Designing a Minibinder for MOB Kinase Activator 3B

The site on MOB kinase activator 3B posed a problem of mixed chemistry. Its helices displayed nonpolar side chains beside charged groups and exposed backbone, so a binder had to cover the former without depriving the latter of water or a hydrogen-bonding partner.

Target sequence: MSIALKQVFNKDKTFRPKRKFEPGTQRFELHKRAQASLNSGVDLKAAVQLPSGEDQNDWVAVHVVDFFNRINLIYGTICEFCTERTCPVMSGGPKYEYRWQDDLKYKKPTALPAPQYMNLLMDWIEVQINNEEIFPTCVGVPFPKNFLQICKKILCRLFRVFVHVYIHHFDRVIVMGAEAHVNTCYKHFYYFVTEMNLIDRKELEPLKEMTSRMCH

Starting minibinder of 63 residues: MKRVLDQFSEEERKKFVELYKRYKEALKKPPPEGMEEMFEVLQELKKAGVNLEKLMEELKEEV

Backbone model:
């Protein structure tokens, strides 16, 4: 059974993509705990802290999956406005161009239209989340030694989705009435990656001014 | 002045109105709880194959 997420971009979907955590596992309990903490009115800074006695890698794994799901949905709401014509190069305003690199077709950094970049990014993350050698689901199977490094790369690339949406498509988010929800997701993401030290400060630069106003 | 909704049957328009009502209810929830429902409704409305912004504006007037 694959725990792969249902893609937001699938035309026949009538329900939200889900990542299932198997009941009776620690990750299921941590996912439930994270959701309950967010819903209880606890501030976001407190909600992201590793619970006492819990494993850091499990906590990070749960949040990476949850952020992947949320950011997938956010991009999905405005992706019709993000085309090869309107966004011919994946960017974060005039100062930041994001080039795609992987170990497959794009072995050297390659400038791509934003919609192409987003598809490759979401597929690349999904493959890793579904890889039992990186995100093991069986009891007693340890995370790889480089797990947090892999998560840093995933979160850095997910941050670029926020950058692109905020800078190039936030007027569409506002028209849809979703600005408060996107802002809360971003604040949660920001507090999490800074609490767990999972993103290089340099990568946060494109949204530094906005983040300062929003997170004070 | 021709609305996007005019190309749809009465049955289809009722479905869109119900989806829009779900969207409004999701917006009333705390963002973590309501966010996924809101985005899911937007994905369903996109299946209509019309300009989503105009569809949402017209549904707002219907409700």
């Amino acid at each position: 059974m694959s725990i792969a997420l249902k893609q937001v971009f699938n035309k026949d979907k009538t329900f939200r993509p889900k990542r299932k955590f198997e009941p009776g596992t620690q990750r299921f309990e941590l996912h439930k705990r994270a959701q309950a903490s967010l819903n209880s009115g606890v501030d976001l800074k407190a909600a992201v802290q590793l619970p006492s006695g819990e494993d850091q890698n499990d906590w990070v794994a749960v949040h990476v999956v949850d952020f992947f799901n949320r950011i997938n949905l956010i991009y999905g709401t405005i992706c019709e406005f993000c085309t090869e014509r309107t966004c011919p190069v994946m960017s974060g305003g005039p100062k930041y161009e994001y080039r795609w690199q992987d170990d497959l077709k794009y072995k050297k950094p390659t400038a791509l239209p934003a919609p192409q970049y987003m598809n490759l990014l979401m597929d690349w993350i999904e493959v890793q989340i579904n890889n039992e050698e990186i995100f093991p689901t069986c009891v007693g199977v340890p995370f790889p030694k480089n797990f947090l490094q892999i998560c840093k790369k995933i979160l850095c690339r997910l941050f670029r989705v926020f950058v692109h949406v905020y800078i190039h498509h936030f007027d569409r988010v506002i028209v849809m009435g979703a600005e408060a929800h996107v802002n809360t997701c971003y604040k949660h993401f920001y507090y999490f990656v800074t609490e767990m030290n999972l993103i290089d400060r340099k990568e946060l630069e494109p949204l530094k001014e906005m983040t300062s106003r929003m997170c004070h | 002045m021709k609305r996007v909704l005019d190309q749809f049957s009465e049955e289809e328009r009722k479905k869109f109105v119900e989806l829009y009502k779900r969207y409004k209810e999701a917006l009333k929830k705390p963002p973590p709880e309501g966010m996924e429902e809101m985005f899911e409704v937007l994905q369903e409305l996109k299946k209509a194959g019309v300009n989503l912004e105009k569809l949402m504006e017209e549904l707002k007037e219907e409700v």

Initially, binder helix 2 laid Met35, Met38, Phe39 and Leu42 across a target surface that included Leu73, Thr77, Met176 and His181. Helices 1 and 3 and a loop added flanking contacts. All structures were computed, and every binding effect is a prediction from them, not a measurement. Each step changed the parent sequence, meaning the best binder so far.

Step 1. Met35 to Ile, Phe39 to Tyr and Lys46 to Arg were combined, and predicted binding went up. Ile35 kept target His181 but traded Arg70 and Cys185 for the nonpolar Leu73 and Ile74. Tyr39 kept target Leu73 and exchanged Ile74 and Thr77 for Phe15 and Gly76. Arg46 preserved a hydrogen bond to the target Gly76 backbone and added a salt bridge to Glu80, a double role suited to its broad guanidinium group. No single change could be credited, and all three were carried forward.

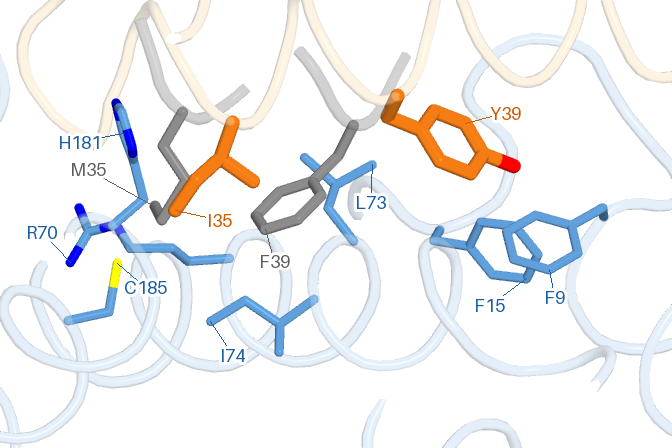
Phe39 to Tyr and Met35 to Ile, with old side chains gray, new ones orange, and target residues including Phe15, Leu73, Ile74 and His181 blue. The close-ups each come from a single predicted structure, whose polar contacts are dashed; the text follows the consensus of the predictions, so the two can differ.

Step 2. For the Pro30 to Gln variant, binding was predicted to deteriorate. Both loop residues touched target Asn39, so the contacts did not explain the loss. Proline, which was retained, may have helped by stiffening the loop.

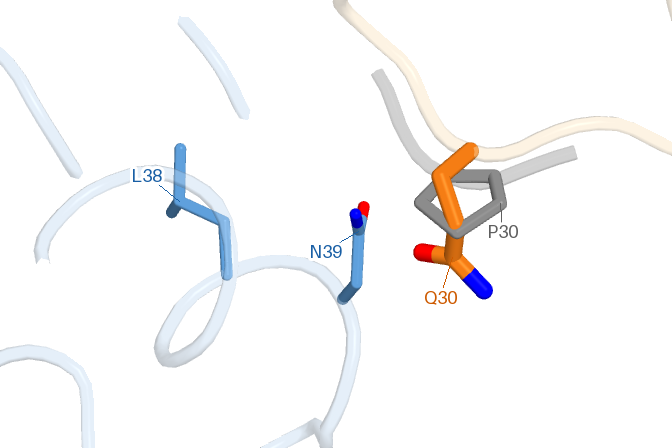
Pro30 to Gln beside target Leu38 and Asn39.

Step 3. In the presence of Tyr39 to Met, Arg46 to Thr and Glu53 to Asp, modeled binding appeared greatly diminished. In the parent sequence, Tyr39 covered target Leu73, while Arg46 and Glu53 paired with target Glu80 and Arg172. Shorter side chains might not have spanned those gaps, but the variant could not be placed reliably and was dropped.

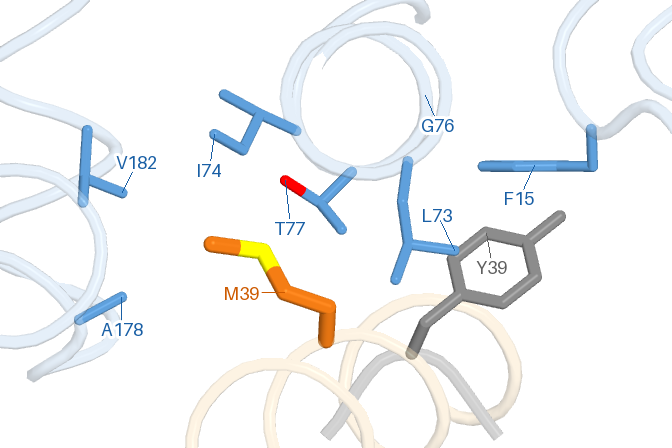
Tyr39 to Met near target Phe15, Leu73, Gly76 and Thr77.

Step 4. The prediction for Tyr23 to Leu, Glu36 to Trp and Glu53 to Asp was that binding fell sharply. No dependable complex emerged. Leucine lacked the hydroxyl with which Tyr23 had bonded to the target Met176 backbone, although added bulk beside target Leu73 or a shorter reach toward target Arg172 could also have been responsible.

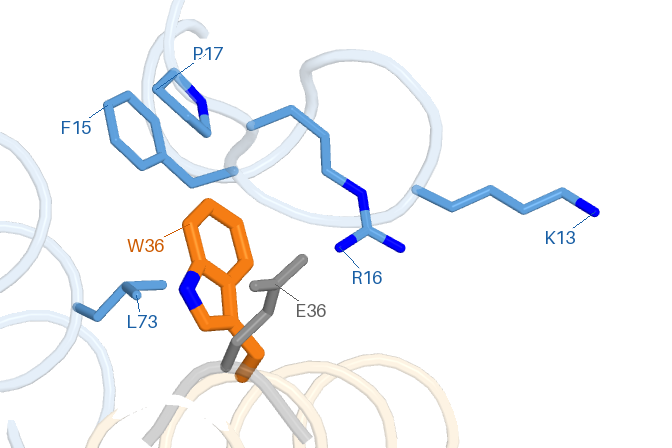
Glu36 to Trp near target Phe15, Arg16 and Leu73.

Step 5. For the variant with Glu36 to Arg and Glu40 to Pro, binding was expected to deteriorate greatly. Arg36 still touched target Leu73 and paired with Asp66, but brought its positive charge close to target Arg70. Position 40 had no stable contact before or after, yet proline may have distorted helix 2. The binder loop also lost contacts with target Gln35, Asn39 and His181.

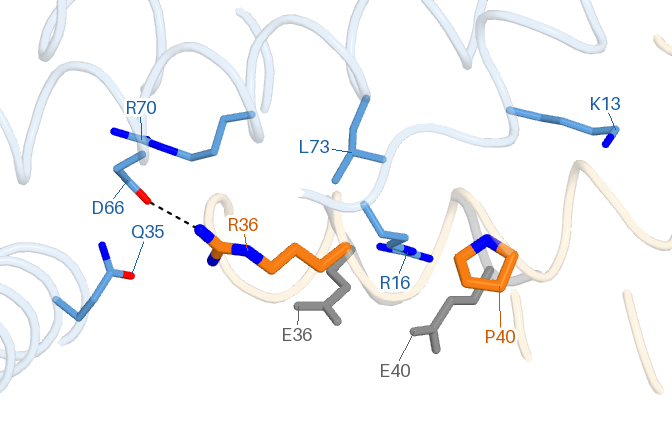
Glu36 to Arg and Glu40 to Pro with target Asp66, Arg70 and Leu73.

Step 6. With Tyr39 to Gln alone, computed binding appeared diminished. Glutamine kept the contacts with target Phe15, Leu73 and Gly76, and added hydrogen bonds to Thr77 and the Leu73 backbone. Those bonds perhaps failed to repay the cost of taking an amide out of water and giving up an aromatic ring. Tyrosine stayed.

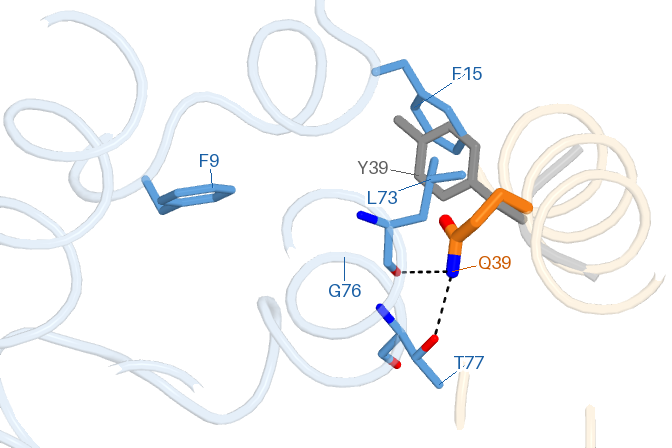
Tyr39 to Gln among target Phe15, Leu73, Gly76 and Thr77.

Step 7. The call for Leu27 to Met was a rise in predicted binding. Both residues lay against target Gly177 from helix 1, and binder Tyr39 gained a contact with target Thr14. Methionine may have fitted more easily against the backbone that glycine leaves exposed. It entered the parent sequence.

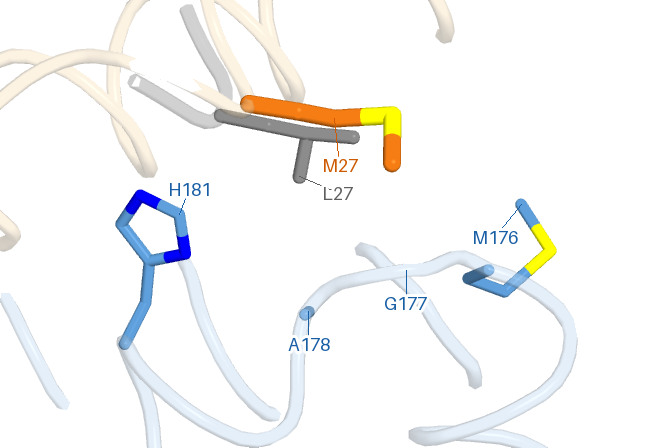
Leu27 to Met beside target Met176, Gly177, Ala178 and His181.

Step 8. For the variant with Pro32 to Phe and Gln43 to Phe, modeled binding deteriorated. Pro32 had touched target Gln35 and Leu38, whereas Phe32 reached Leu38, Arg70, Thr184, Cys185 and His188. Phe43 met target Phe9, where glutamine had only grazed Lys11 and Asp12. However, the binder Lys29 backbone lost its hydrogen bond to target His181, suggesting that the new packing disturbed the loop.

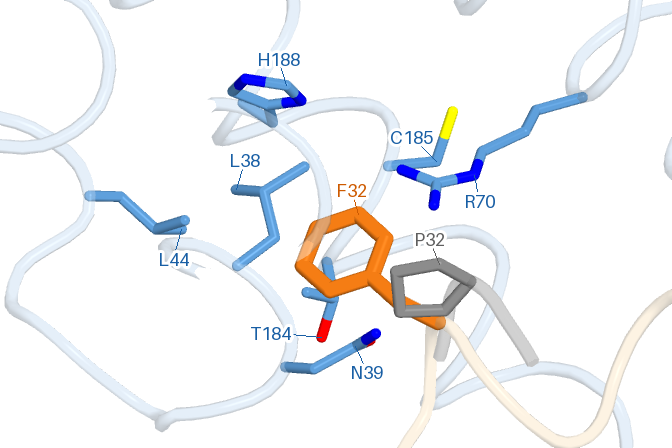
Pro32 to Phe among target Leu38, Arg70, Thr184, Cys185 and His188.

Step 9. In the presence of Lys29 to Ala, Gly34 to Asn and Gln43 to Glu, predicted binding appeared much diminished, and the binder's placement became uncertain. Lys29 had bonded to target His181 through its backbone, which alanine also possesses. Gly34 had only brushed that histidine, but may have allowed a turn that other residues adopt less readily.

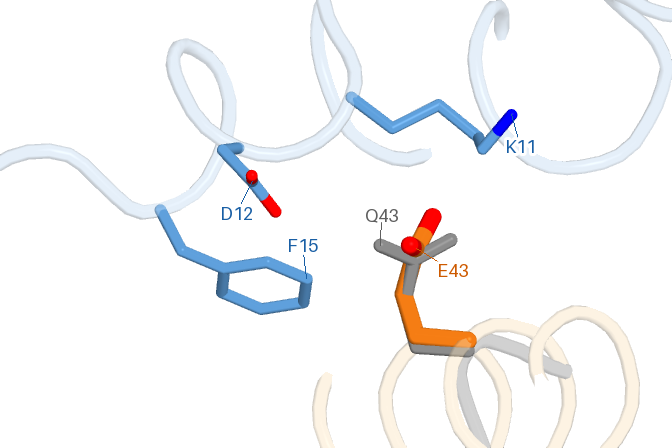
Gln43 to Glu, overlaid on the parent's pose, near target Lys11, Asp12 and Phe15.

Step 10. The prediction for Pro32 to Glu, Ile35 to Phe and Tyr39 to Gln was that binding went down. Glu32 gave up the packing against target Leu38, while Phe35 reached the same partners as isoleucine. Gln39 bonded to target Thr77 but left Thr14 and Gly76. Since that glutamine had been unfavorable alone, the effects of the other changes remained unclear.

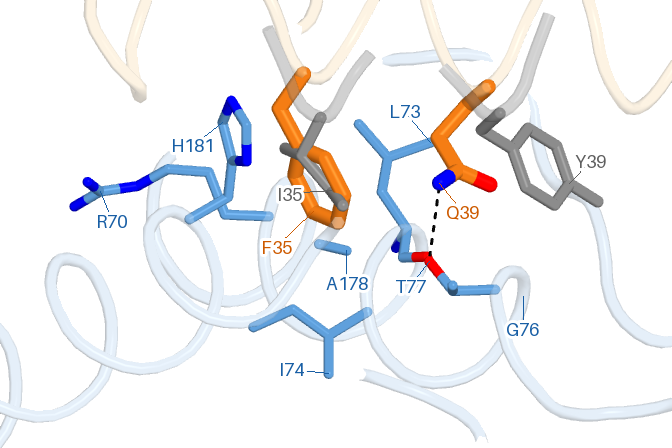
Ile35 to Phe and Tyr39 to Gln with target Leu73, Ile74, Thr77 and His181.

Step 11. For the variant with Gly34 to Ser and Gln43 to Trp, binding was expected to deteriorate severely, and no trustworthy arrangement was found. Both original residues had made only glancing contacts, so reduced loop freedom or excess bulk near target Lys11 and Asp12 seemed likelier causes than lost packing.

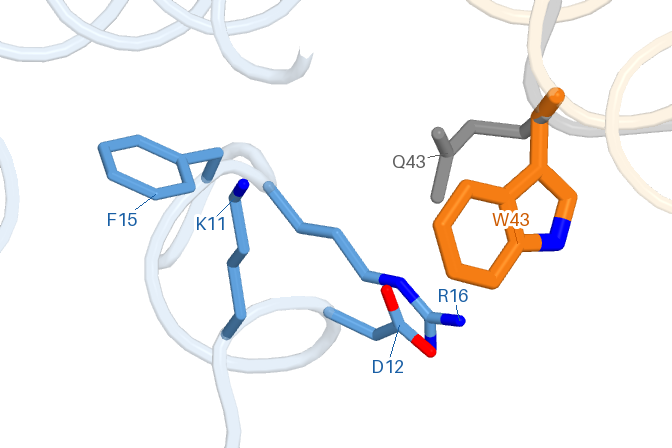
Gln43 to Trp near target Lys11, Asp12, Phe15 and Arg16.

Step 12. With Gln43 to Ile and Glu53 to Arg, computed binding appeared greatly diminished. Glu53 had rested on target Phe81 and paired with Arg172. Reversing its charge plausibly turned attraction into repulsion, although the modeled complex was too uncertain to show this.

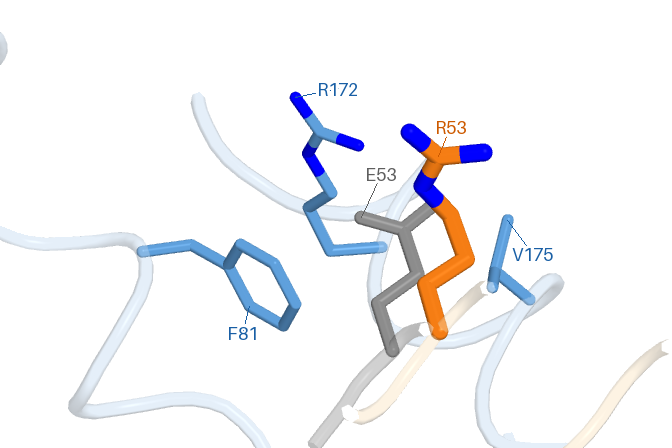
Glu53 to Arg beside target Phe81, Arg172 and Val175.

Step 13. The call for Gln43 to Phe alone was a fall in predicted binding. The ring pressed against target Lys11, which glutamine had scarcely reached, and binder Glu36 gained a salt bridge to target Lys18. Binder Ile35, however, left target His181, so peripheral gains may have come at the expense of central packing.

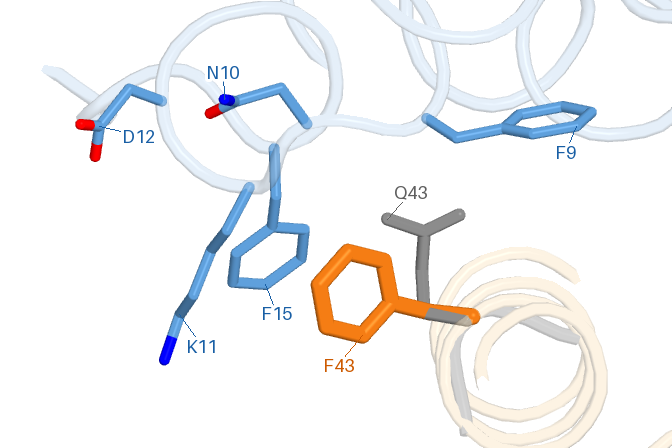
Gln43 to Phe near target Phe9, Lys11 and Asp12.

Step 14. For the variant with Met27 to Val and Glu40 to Val, binding was predicted to improve. Val27 stayed on target Gly177, and position 40, previously free, now grazed target Arg16. Binder Pro31 gained target Ala180, the binder Glu33 backbone bonded to target His181, and binder Leu52 met target Glu80, while contacts with target Asn39 and Thr14 lapsed. The compact Val27 may have let the loop settle closer, but neither change was tested alone. Both were carried forward.

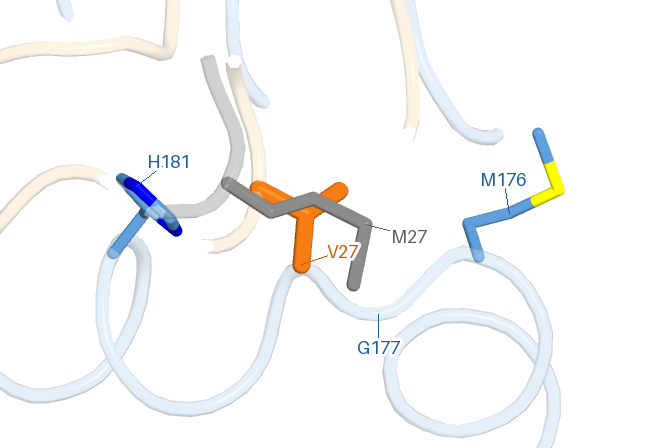
Met27 to Val beside target Met176, Gly177 and His181.

Step 15. In the presence of Gly34 to Glu, Tyr39 to Lys and Glu53 to Gln, modeled binding appeared much diminished, with no reliable binding geometry. Tyr39 had lain against target Arg16, Leu73 and Gly76, where lysine would have faced both nonpolar surface and a like charge. Replacing the loop glycine or the acid beside target Phe81 may also have contributed.

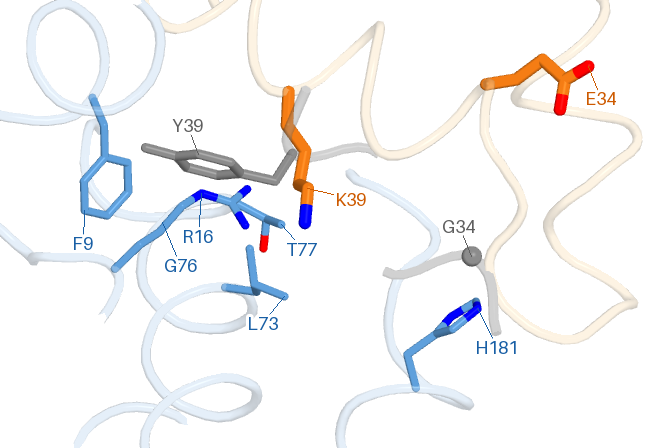
Tyr39 to Lys and Gly34 to Glu, overlaid on the parent's pose, with target Arg16, Leu73, Gly76 and His181.

Step 16. The prediction for Gln43 to Leu and Arg46 to Tyr was a steep drop in binding, and the binder's position was unresolved. Gln43 had no lasting contact by then, whereas Arg46 held target Gly76 and Glu80. Tyrosine could not supply the salt bridge, making it the likelier cause.

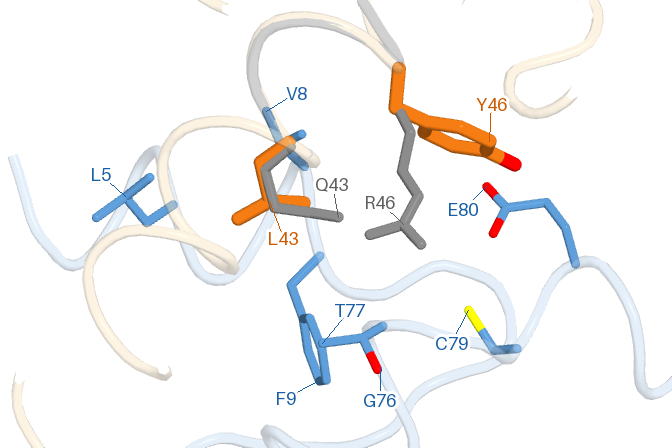
Arg46 to Tyr and Gln43 to Leu, overlaid on the parent's pose, with target Phe9, Gly76 and Glu80.

Step 17. For the variant with Gln43 to Asn and Leu52 to Gln, predicted binding persisted about unchanged. Position 43 remained free, and Gln52 touched target Glu80 as leucine had, suggesting that this contact did not require a nonpolar residue. Target His181 bonded to the backbone of binder Val27 instead of Lys29 and Glu33. The parent sequence was kept.

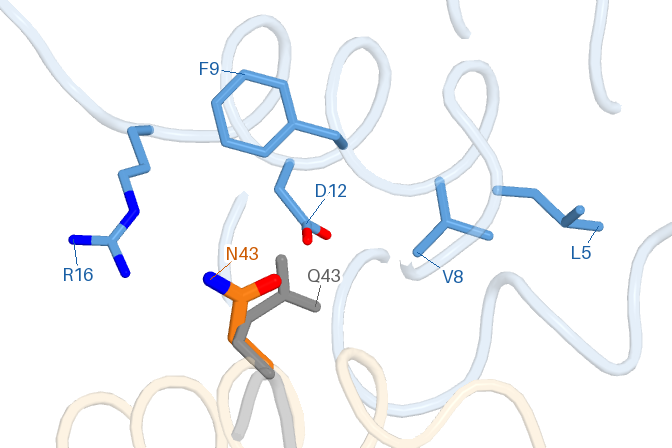
Gln43 to Asn near target Phe9, Asp12 and Arg16.

The best design came from step 14 and was predicted to bind far better than the start. It carried Leu27 to Val, Met35 to Ile, Phe39 to Tyr, Glu40 to Val and Lys46 to Arg.

Final sequence: MKRVLDQFSEEERKKFVELYKRYKEAVKKPPPEGIEEMYVVLQELRKAGVNLEKLMEELKEEV

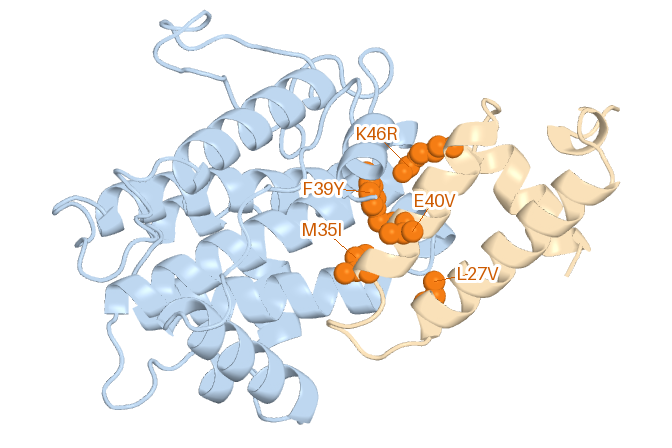
The final complex, with the target pale blue, the binder pale orange, and side chains that differ from the start as orange spheres.

For this target, the predictions favored a largely nonpolar face on binder helix 2: Ile35 on target Leu73, Ile74 and His181, Met38 on target Ala178, an aromatic Tyr39 on target Leu73 and Gly76, and Leu42 on target Thr77 and Met176. Polar anchors flanked it, with binder Tyr23 bonding to the target Met176 backbone and a long, positive Arg46 reaching target Gly76 and Glu80. They also favored valines at binder positions 27 and 40 together, and a loop that kept its prolines and offered its backbone to target His181.

They disfavored glutamine at binder position 30 or 39 and phenylalanine at 43. Combinations that replaced binder Gly34, Arg46 or Glu53, or put proline into helix 2, fared much worse, though none of those changes was isolated. Added contacts alone were a poor guide to predicted binding.